# Nanobody design review: 5-carboxymethyl-2-hydroxymuconate Delta-isomerase

The target was 5-carboxymethyl-2-hydroxymuconate Delta-isomerase from Betaproteobacteria.

Target sequence: MPHLIVEYSENLTQFDPSACLAAANVALVASGHFEEVDVKSRAHCISTFRIGEQPNGRAFVAARLFILSGRSLQIKQDLSLRILQTLQEQVPSGTGMATQISVEVVDIDRGCYAKVVVEG

Starting nanobody, numbered sequentially rather than by an antibody scheme: QVQLQESGGGLVQAGGSLRLSCAASGSTDNIRLTGWYRQAPGKQRELLASIIVWGHASYADSVKDRFTISRDNAKNTVYLQINSLKPEDTAVYYCNSIVLQSSGDYKFYWGQGTQVTVSS

Predicted starting complex, target first:
């Protein structure tokens, strides 16, 4: 842990998901809550989506950060706002595309989490 | 609605210091995160430091040992102390605040910027 998953609508043609994940990992490491090597992120381009009742001109970027349970609400709020700051920086503006950006922090039960590191 | 005004920039000799101020006015109770950015001519804007409403600060590695972000809640002002200035620190410095809206969404507000010029 942690894992960051970023889903974005494919109509964001100028959005660079690799740059976004790099910036998000930098922000997560800078938060001081994680070991650098443990921060893992990925992005999914979403081709089938609808935002409200309009077919065009609307886009989204939705992030979920999975962390082990036990952190305070203030820490989780800090993480969500810092990821939001990062995502807002990475989403192109002035394109005529109304884009909703959201972040949620999701607790994973420590008692049900298992991990091993395999040597490289 | 929030308005941000930067001040404290100017011309300074290499090795000198400045304290930049980001004064917020309007509906300031819902400011959650304030960041300081800079943009040099021909370069992308970069995040230097940010501070969350309960005081936790984070820094870009490039400035971590020379810059300090702080907040004065009574004055609704976020400061960036910039020390040991180098010619490569020459840029327009901007503040940005993430503000919770009555809808439950966030908005980002930018100041107009303050010029910092570091002479050799």
């Amino acid at each position: 842990m942690p894992h960051l998953i970023v889903e974005y609508s494919e109509n964001l043609t100028q959005f660079d998901p690799s740059a976004c994940l790099a910036a998000a990992n930098v922000a997560l490491v800078a938060s001081g809550h994680f070991e650098e090597v443990d921060v893992k992120s990925r992005a999914h381009c979403i081709s089938t989506f609808r935002i409200g009742e309009q077919p065009n001109g609307r886009a989204f970027v939705a992030a979920r950060l999975f962390i082990l349970s036990g952190r305070s609400l203030q820490i989780k709020q800090d993480l969500s706002l810092r990821i939001l700051q990062t995502l807002q920086e990475q989403v192109p503006s002035g394109t005529g595309m109304a884009t909703q950006i959201s972040v949620e922090v999701v607790d994973i039960d420590r008692g049900c989490y298992a991990k091993v590191v395999v040597e490289g | 609605q929030v308005q941000l005004q930067e001040s404290g920039g100017g011309l300074v000799q290499a090795g000198g210091s400045l304290r930049l101020s980001c004064a917020a006015s309007g509906s300031t109770d819902n400011i959650r995160l304030t960041g300081w950015y800079r943009q040099a001519p021909g370069k992308q804007r970069e995040l230097l430091a940010s501070i969350i409403v309960w005081g936790h600060a984070s820094y870009a590695d490039s400035v971590k040992d020379r810059f300090t972000i702080s907040r004065d809640n009574a004055k609704n002002t976020v400061y960036l102390q910039i020390n040991s200035l180098k010619p490569e620190d020459t840029a327009v410095y901007y503040c940005n605040s993430i503000v919770l809206q009555s809808s439950g969404d966030y908005k980002f507000y930018w100041g107009q910027g303050t010029q910092v010029t570091v002479s050799s």

Every structure and effect described here was predicted, and none was measured.

## Ser58 to Ala

Changing the binder's Ser58 to Ala in CDR2 left computed binding about the same. Serine had hydrogen-bonded to target Arg82, whereas alanine, lacking the hydroxyl, rested against target Ala30. The new contact may have offset the lost bond. The starting design remained the parent sequence, the best design so far and the base for the next edit.

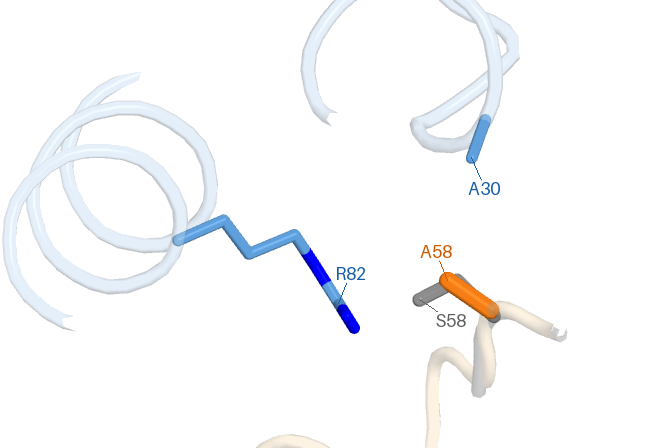
Ser58 to Ala, with the old side chain in gray, the new one in orange, and target Ala30 and Arg82 in blue. Only one of the repeated predictions is pictured each time, with dashes for its possible hydrogen bonds; some don't hold up in repeat predictions, and the text doesn't count them.

## Val53 to Tyr

Replacing Val53 with Tyr in CDR2 raised predicted affinity. Valine had made no steady contact, but the longer tyrosine reached target Gln77, lying against it and forming a hydrogen bond. This apparently outweighed the loss of contact between binder Trp54 and the same glutamine. Tyr53 was carried forward.

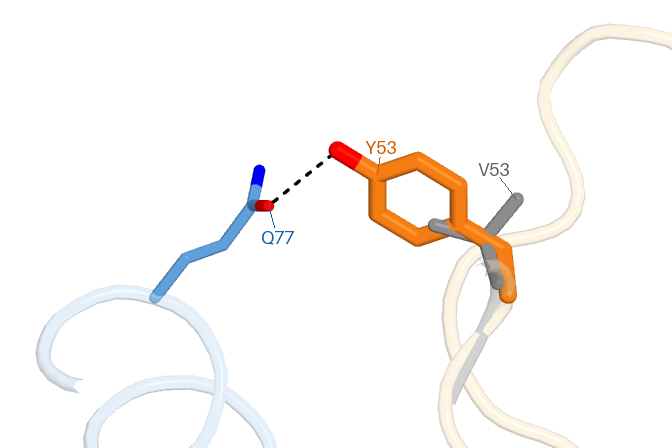
Val53 to Tyr beside target Gln77.

## His56 to Gly

With His56 changed to Gly in CDR2, computed binding went down. The histidine side chain had touched target Ser31 and hydrogen-bonded to its backbone and to target Asp78. Glycine kept only the backbone bond to target Arg82. Binder Tyr53 also lost its bond to target Gln77, although binder Trp54 regained contact there. The missing side-chain interactions probably explained the decline, and His56 stayed.

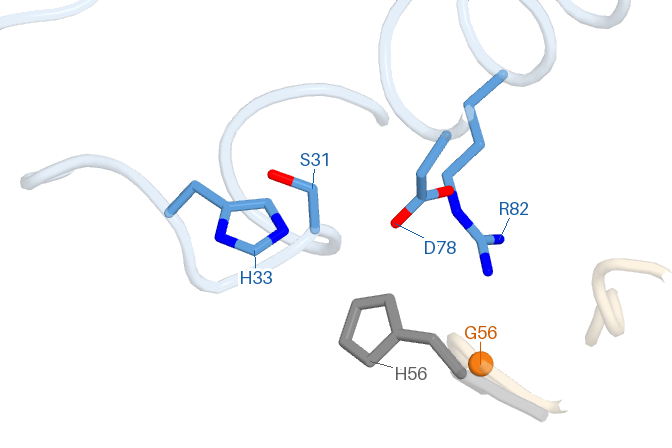
His56 to Gly with target Ser31, His33, Asp78 and Arg82.

## Ser50 to Pro

The Ser50 to Pro variant had far lower predicted affinity than the parent sequence. This CDR2 serine had hydrogen-bonded to target Arg82. Proline could not supply that bond and may have distorted the strand, but the variant could not be placed reliably on the target. The edit was dropped.

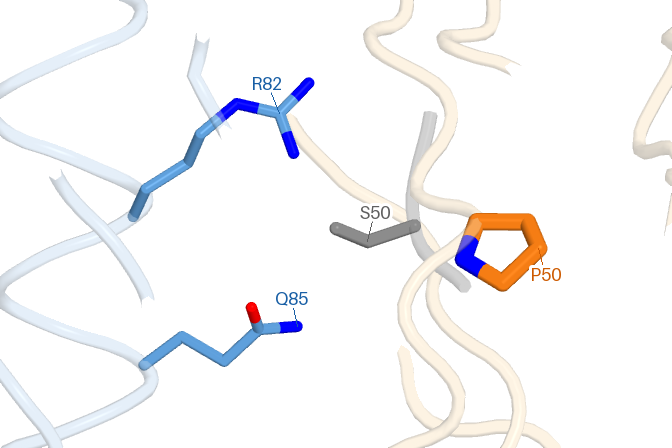
Ser50 to Pro, laid onto the parent sequence's pose, with target Arg82 and Gln85.

## Leu33 to Trp

Changing Leu33 to Trp in CDR1 sent computed binding up. Leucine had lain against target Leu81, Arg82 and Gln85. Tryptophan kept Leu81 and Arg82 but exchanged Gln85 for Asp78, to which it also hydrogen-bonded. An indole offers both a broad nonpolar face and an NH donor, which plausibly suited a helix with a leucine beside an aspartate.

The pose shifted as well. Binder Leu47 met target Ala30, binder Ile52 met target Gln74, and binder Ser50 gained a bond to target Asp78. In exchange, binder Tyr37 and His56 lost their packing against target Glu89 and Ser31, respectively, and binder Tyr53 lost its bond to target Gln77. Trp33 joined the parent sequence.

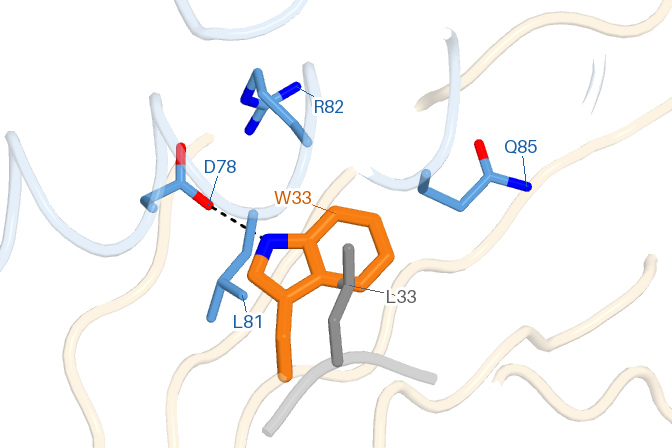
Leu33 to Trp with target Asp78, Leu81, Arg82 and Gln85.

## Phe108 to Leu

Predicted affinity was lower after Phe108 in CDR3 became Leu. The phenyl ring had covered target Leu84, Gln85 and Gln88, while leucine reached only the glutamines. Losing the hydrophobic contact with Leu84 was the likely cost, and Phe108 was retained.

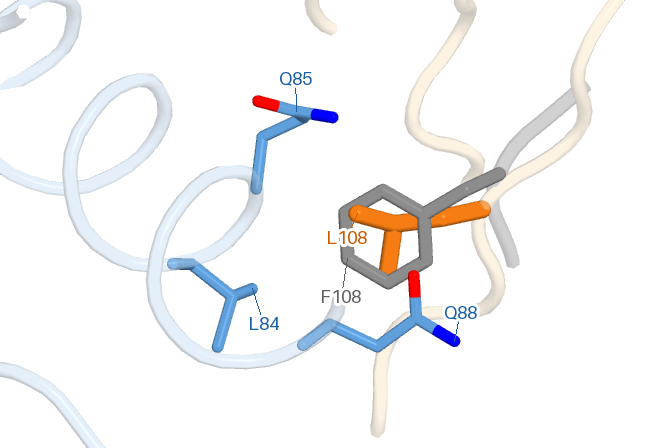
Phe108 to Leu against target Leu84, Gln85 and Gln88.

## Ser58 to Arg

Changing Ser58 to Arg brought computed binding down sharply. In the parent sequence, this serine now hydrogen-bonded to His33 in a target loop. The variant yielded no dependable binding geometry, so crowding by the long side chain and repulsion from target Arg82 were only possible explanations. Serine stayed.

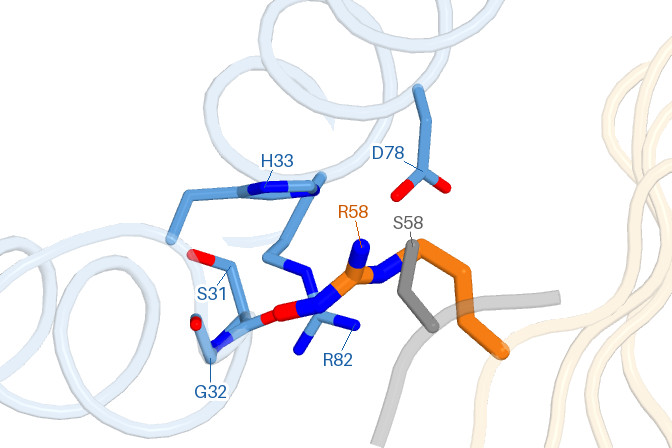
Ser58 to Arg with target Ser31, Gly32, His33, Asp78 and Arg82.

## Ile52 to Val

Shortening Ile52 to Val in CDR2 made predicted affinity much lower. Isoleucine had fitted against target Gln74 and Asp78, and with valine the arrangement of the complex became uncertain. The fit may have depended on isoleucine's extra reach, although the contacts did not explain so large an effect from one carbon. The edit was discarded.

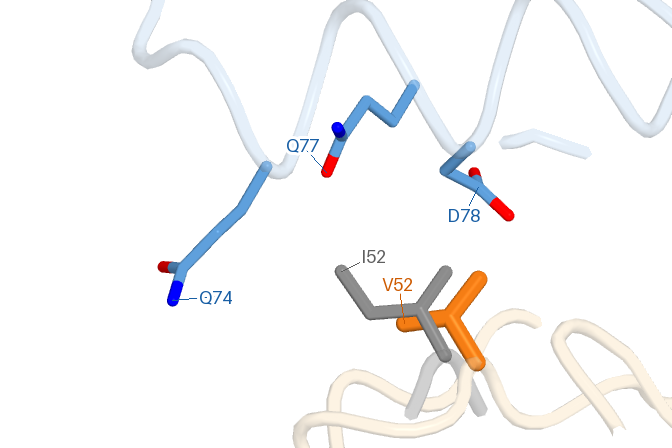
Ile52 to Val near target Gln74, Gln77 and Asp78.

## Trp54 to Gly

Computed binding went up when Trp54 in CDR2 became Gly. Tryptophan had rested on target Gln74, which glycine hardly reached, but the backbone of binder His56 gained a hydrogen bond to that residue. Removing the bulky ring may have let the loop settle more favorably against the helix. Gly54 was carried forward with Trp33 and Tyr53.

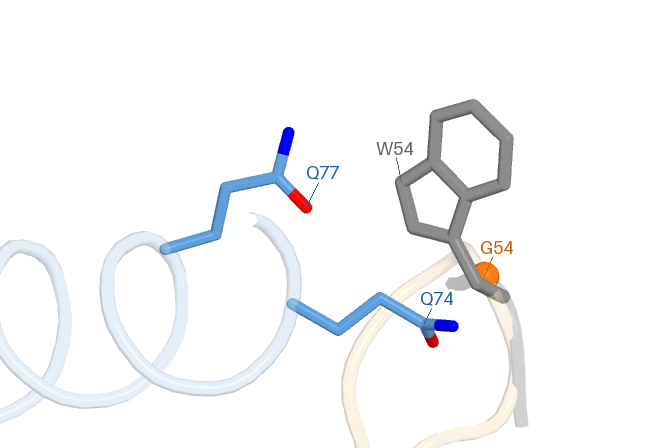
Trp54 to Gly beside target Gln74 and Gln77.

## Ser50 to Asn

Replacing Ser50 with Asn gave far lower predicted affinity. Like serine, asparagine hydrogen-bonded to target Asp78 and Arg82. The losses lay elsewhere: binder His56 gave up its packing and backbone bond with target Gln74, and binder Ser58 lost its bond to target His33. The larger amide seemingly kept its own partners by displacing its neighbors. Ser50 remained.

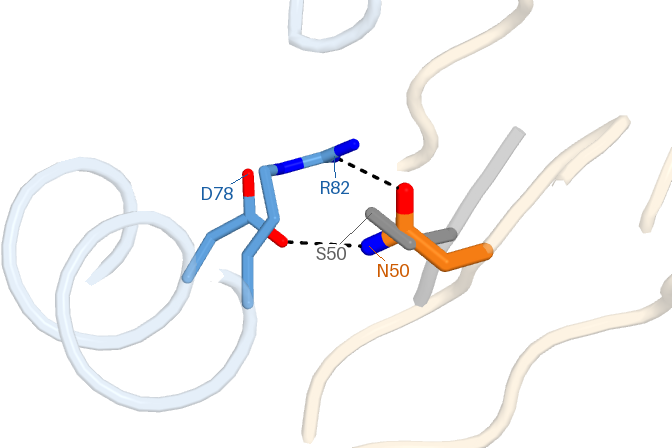
Ser50 to Asn with target Asp78 and Arg82.

## Tyr106 to Thr

The Tyr106 to Thr edit in CDR3 lowered computed binding. Tyrosine had spanned target Leu81 and Leu84, whereas threonine only grazed Leu84. It was probably too short to cover this hydrophobic patch, and the parent sequence kept Tyr106.

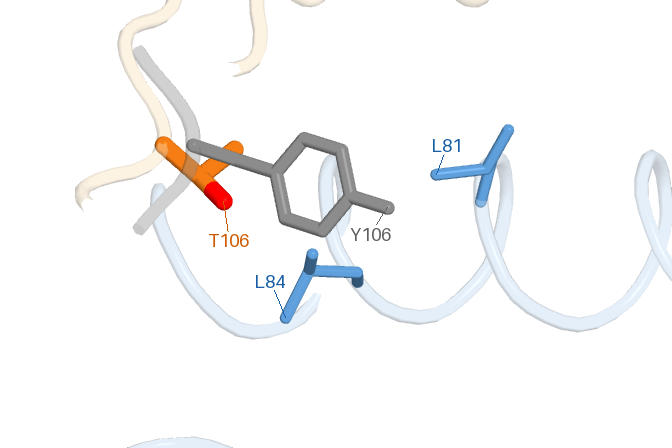
Tyr106 to Thr against target Leu81 and Leu84.

## His56 to Met

Predicted affinity was essentially unchanged in the His56 to Met variant. Methionine preserved histidine's packing against target Gln74 and Ile75, though not the backbone bond to Gln74. Together with the glycine result from the earlier pose, this suggested that side-chain contact mattered more here than the imidazole itself. The edit was not adopted.

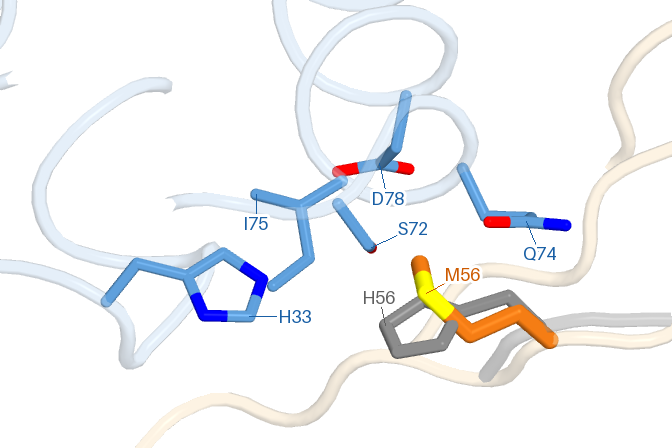
His56 to Met with target His33, Ser72, Gln74, Ile75 and Asp78.

## Trp33 to His

When the binder's Trp33 became His, computed binding fell steeply. Tryptophan had bonded to target Asp78 while covering it, Leu81 and Arg82. Histidine can also donate a hydrogen bond, but its smaller ring may have left too much of that surface bare. No trustworthy pose emerged to check this, and Trp33 stayed.

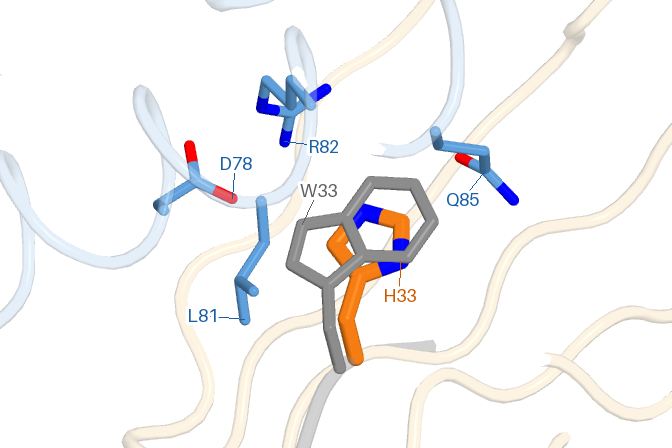
Trp33 to His with target Asp78, Leu81, Arg82 and Gln85.

## Phe108 to Tyr

Changing Phe108 to Tyr left predicted affinity much lower. The ring kept target Gln88 but left Leu84 and Gln85 for Glu89, where it packed and hydrogen-bonded. The backbone of binder Tyr106 also gained a bond to target Gln88. The added hydroxyl apparently moved the ring off its hydrophobic seat, a loss the new bonds did not repay. The edit was dropped.

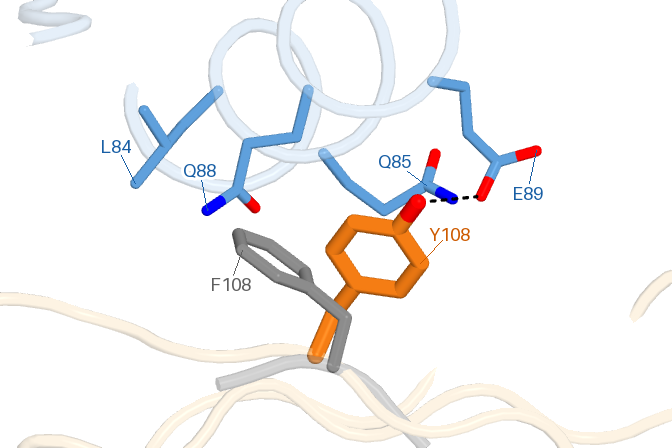
Phe108 to Tyr with target Leu84, Gln85, Gln88 and Glu89.

## Trp33 to Leu

Returning Trp33 to Leu drove computed binding far down. Leucine still touched target Leu81 and Arg82 but no longer engaged Asp78, and the pose shifted. Starting contacts reappeared, including binder Leu47 against target Gln85 and binder Tyr37 against target Glu89. Meanwhile binder Leu47, Ser50 and Ile52 lost target Ala30, Asp78 and Gln74, respectively. This reversal suggested that tryptophan held the more favorable pose in place, and it was kept.

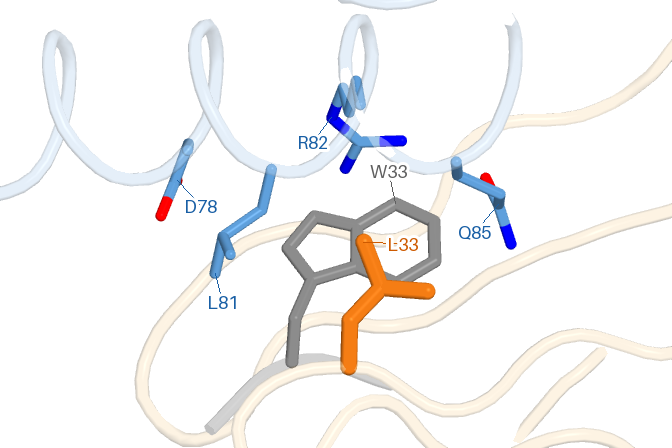
Trp33 to Leu with target Asp78, Leu81, Arg82 and Gln85.

## Tyr59 to Phe

The Tyr59 to Phe edit in CDR2 made little difference to predicted affinity. Tyrosine's backbone had hydrogen-bonded to that of target Gly32, while phenylalanine only brushed target Ala30, Ser31 and Gly32. Neither the hydroxyl nor that bond appeared essential. The parent sequence was unchanged.

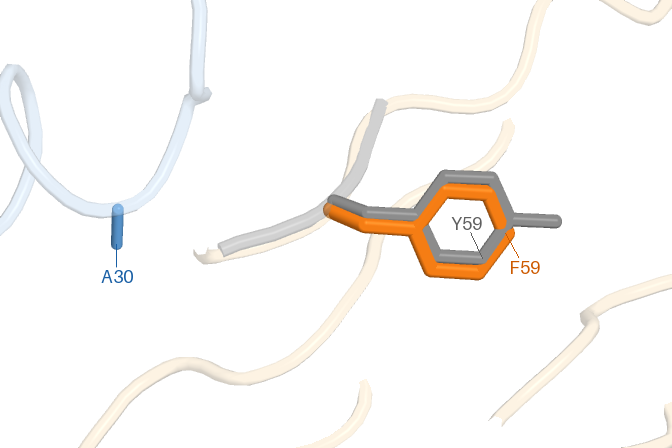
Tyr59 to Phe near target Ala30.

## Gly54 to Pro

Computed binding held about level when Gly54 became Pro. Proline rested on target Gln74, which glycine had scarcely touched, and binder Ile52 gained contact with target Gln77. Since a rigid residue did about as well as a flexible one, the earlier gain here probably came from removing tryptophan's bulk. Gly54 stayed.

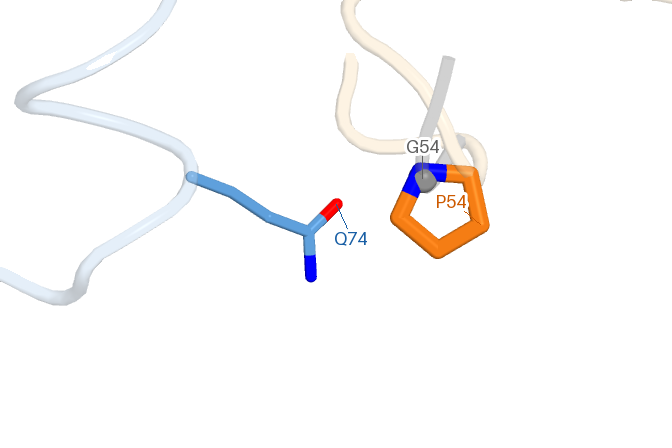
Gly54 to Pro beside target Gln74.

## Phe108 to Lys

Replacing Phe108 with Lys caused a large drop in predicted affinity. Phenylalanine had lain across target Leu84, Gln85 and Gln88, and the variant's placement was too uncertain to assign contacts. A flexible, charged side chain was presumably a poor substitute for a nonpolar ring beside Leu84. The edit was not kept.

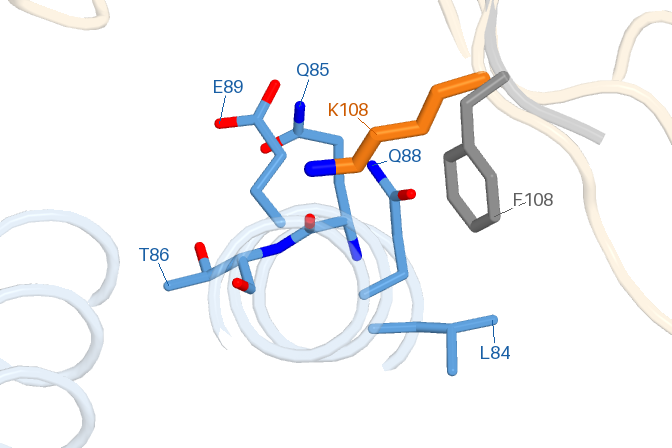
Phe108 to Lys, laid onto the parent sequence's pose, with target Leu84, Gln85, Thr86, Gln88 and Glu89.

## The final design

The best design combined Leu33 to Trp, Val53 to Tyr and Trp54 to Gly. Its predicted affinity was far higher than that of the starting nanobody, and its interface was modelled with confidence.

Final sequence: QVQLQESGGGLVQAGGSLRLSCAASGSTDNIRWTGWYRQAPGKQRELLASIIYGGHASYADSVKDRFTISRDNAKNTVYLQINSLKPEDTAVYYCNSIVLQSSGDYKFYWGQGTQVTVSS

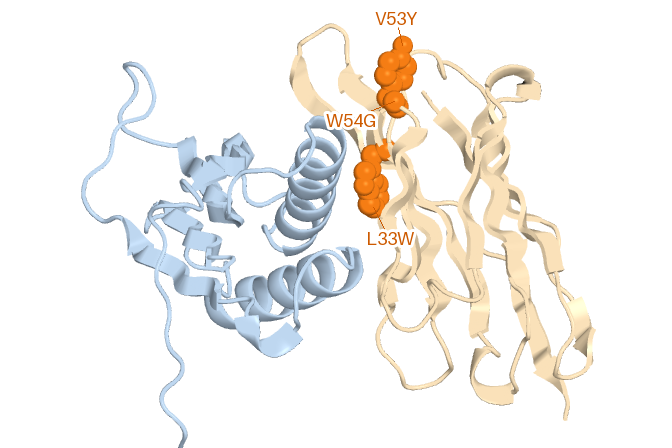
The final complex, with the target in pale blue, the binder in pale orange and the side chains that differ from the start as orange spheres.

## What the predictions favored

The predictions favored a binder that covered the target helix from Gln74 to Glu89 and also met the target's Ala30 to His33 stretch. Binder position 33 had the clearest support: tryptophan combined a hydrogen bond to target Asp78 with packing against Leu81 and Arg82, and neither leucine nor histidine replaced it. In CDR3, aromatic rings were preferred over the target's leucines, with binder Tyr106 on Leu81 and Leu84 and binder Phe108 on Leu84. The binder's framework added hydrogen bonds from Tyr37, Ala60 and Trp110 to target Gln85, Ala30 and Glu89, respectively, though no variant tested these positions.

In CDR2, computed binding was best with a small polar serine at 50, isoleucine at 52, a compact glycine or proline at 54, and a side chain able to pack, such as histidine or methionine, at 56. Binder Tyr53 helped when introduced but had no steady contact in the final complex, so its continuing value was uncertain. Binder position 59 tolerated phenylalanine, and 58 tolerated alanine in the starting pose.

The binder edits to avoid, by these predictions, were proline or asparagine at 50, arginine at 58, trimming 52 to valine, 56 to glycine or 106 to threonine, and a smaller, hydroxylated or charged residue at 108. Keeping or adding hydrogen bonds did not protect predicted affinity at 50 or 108 when nearby packing was lost.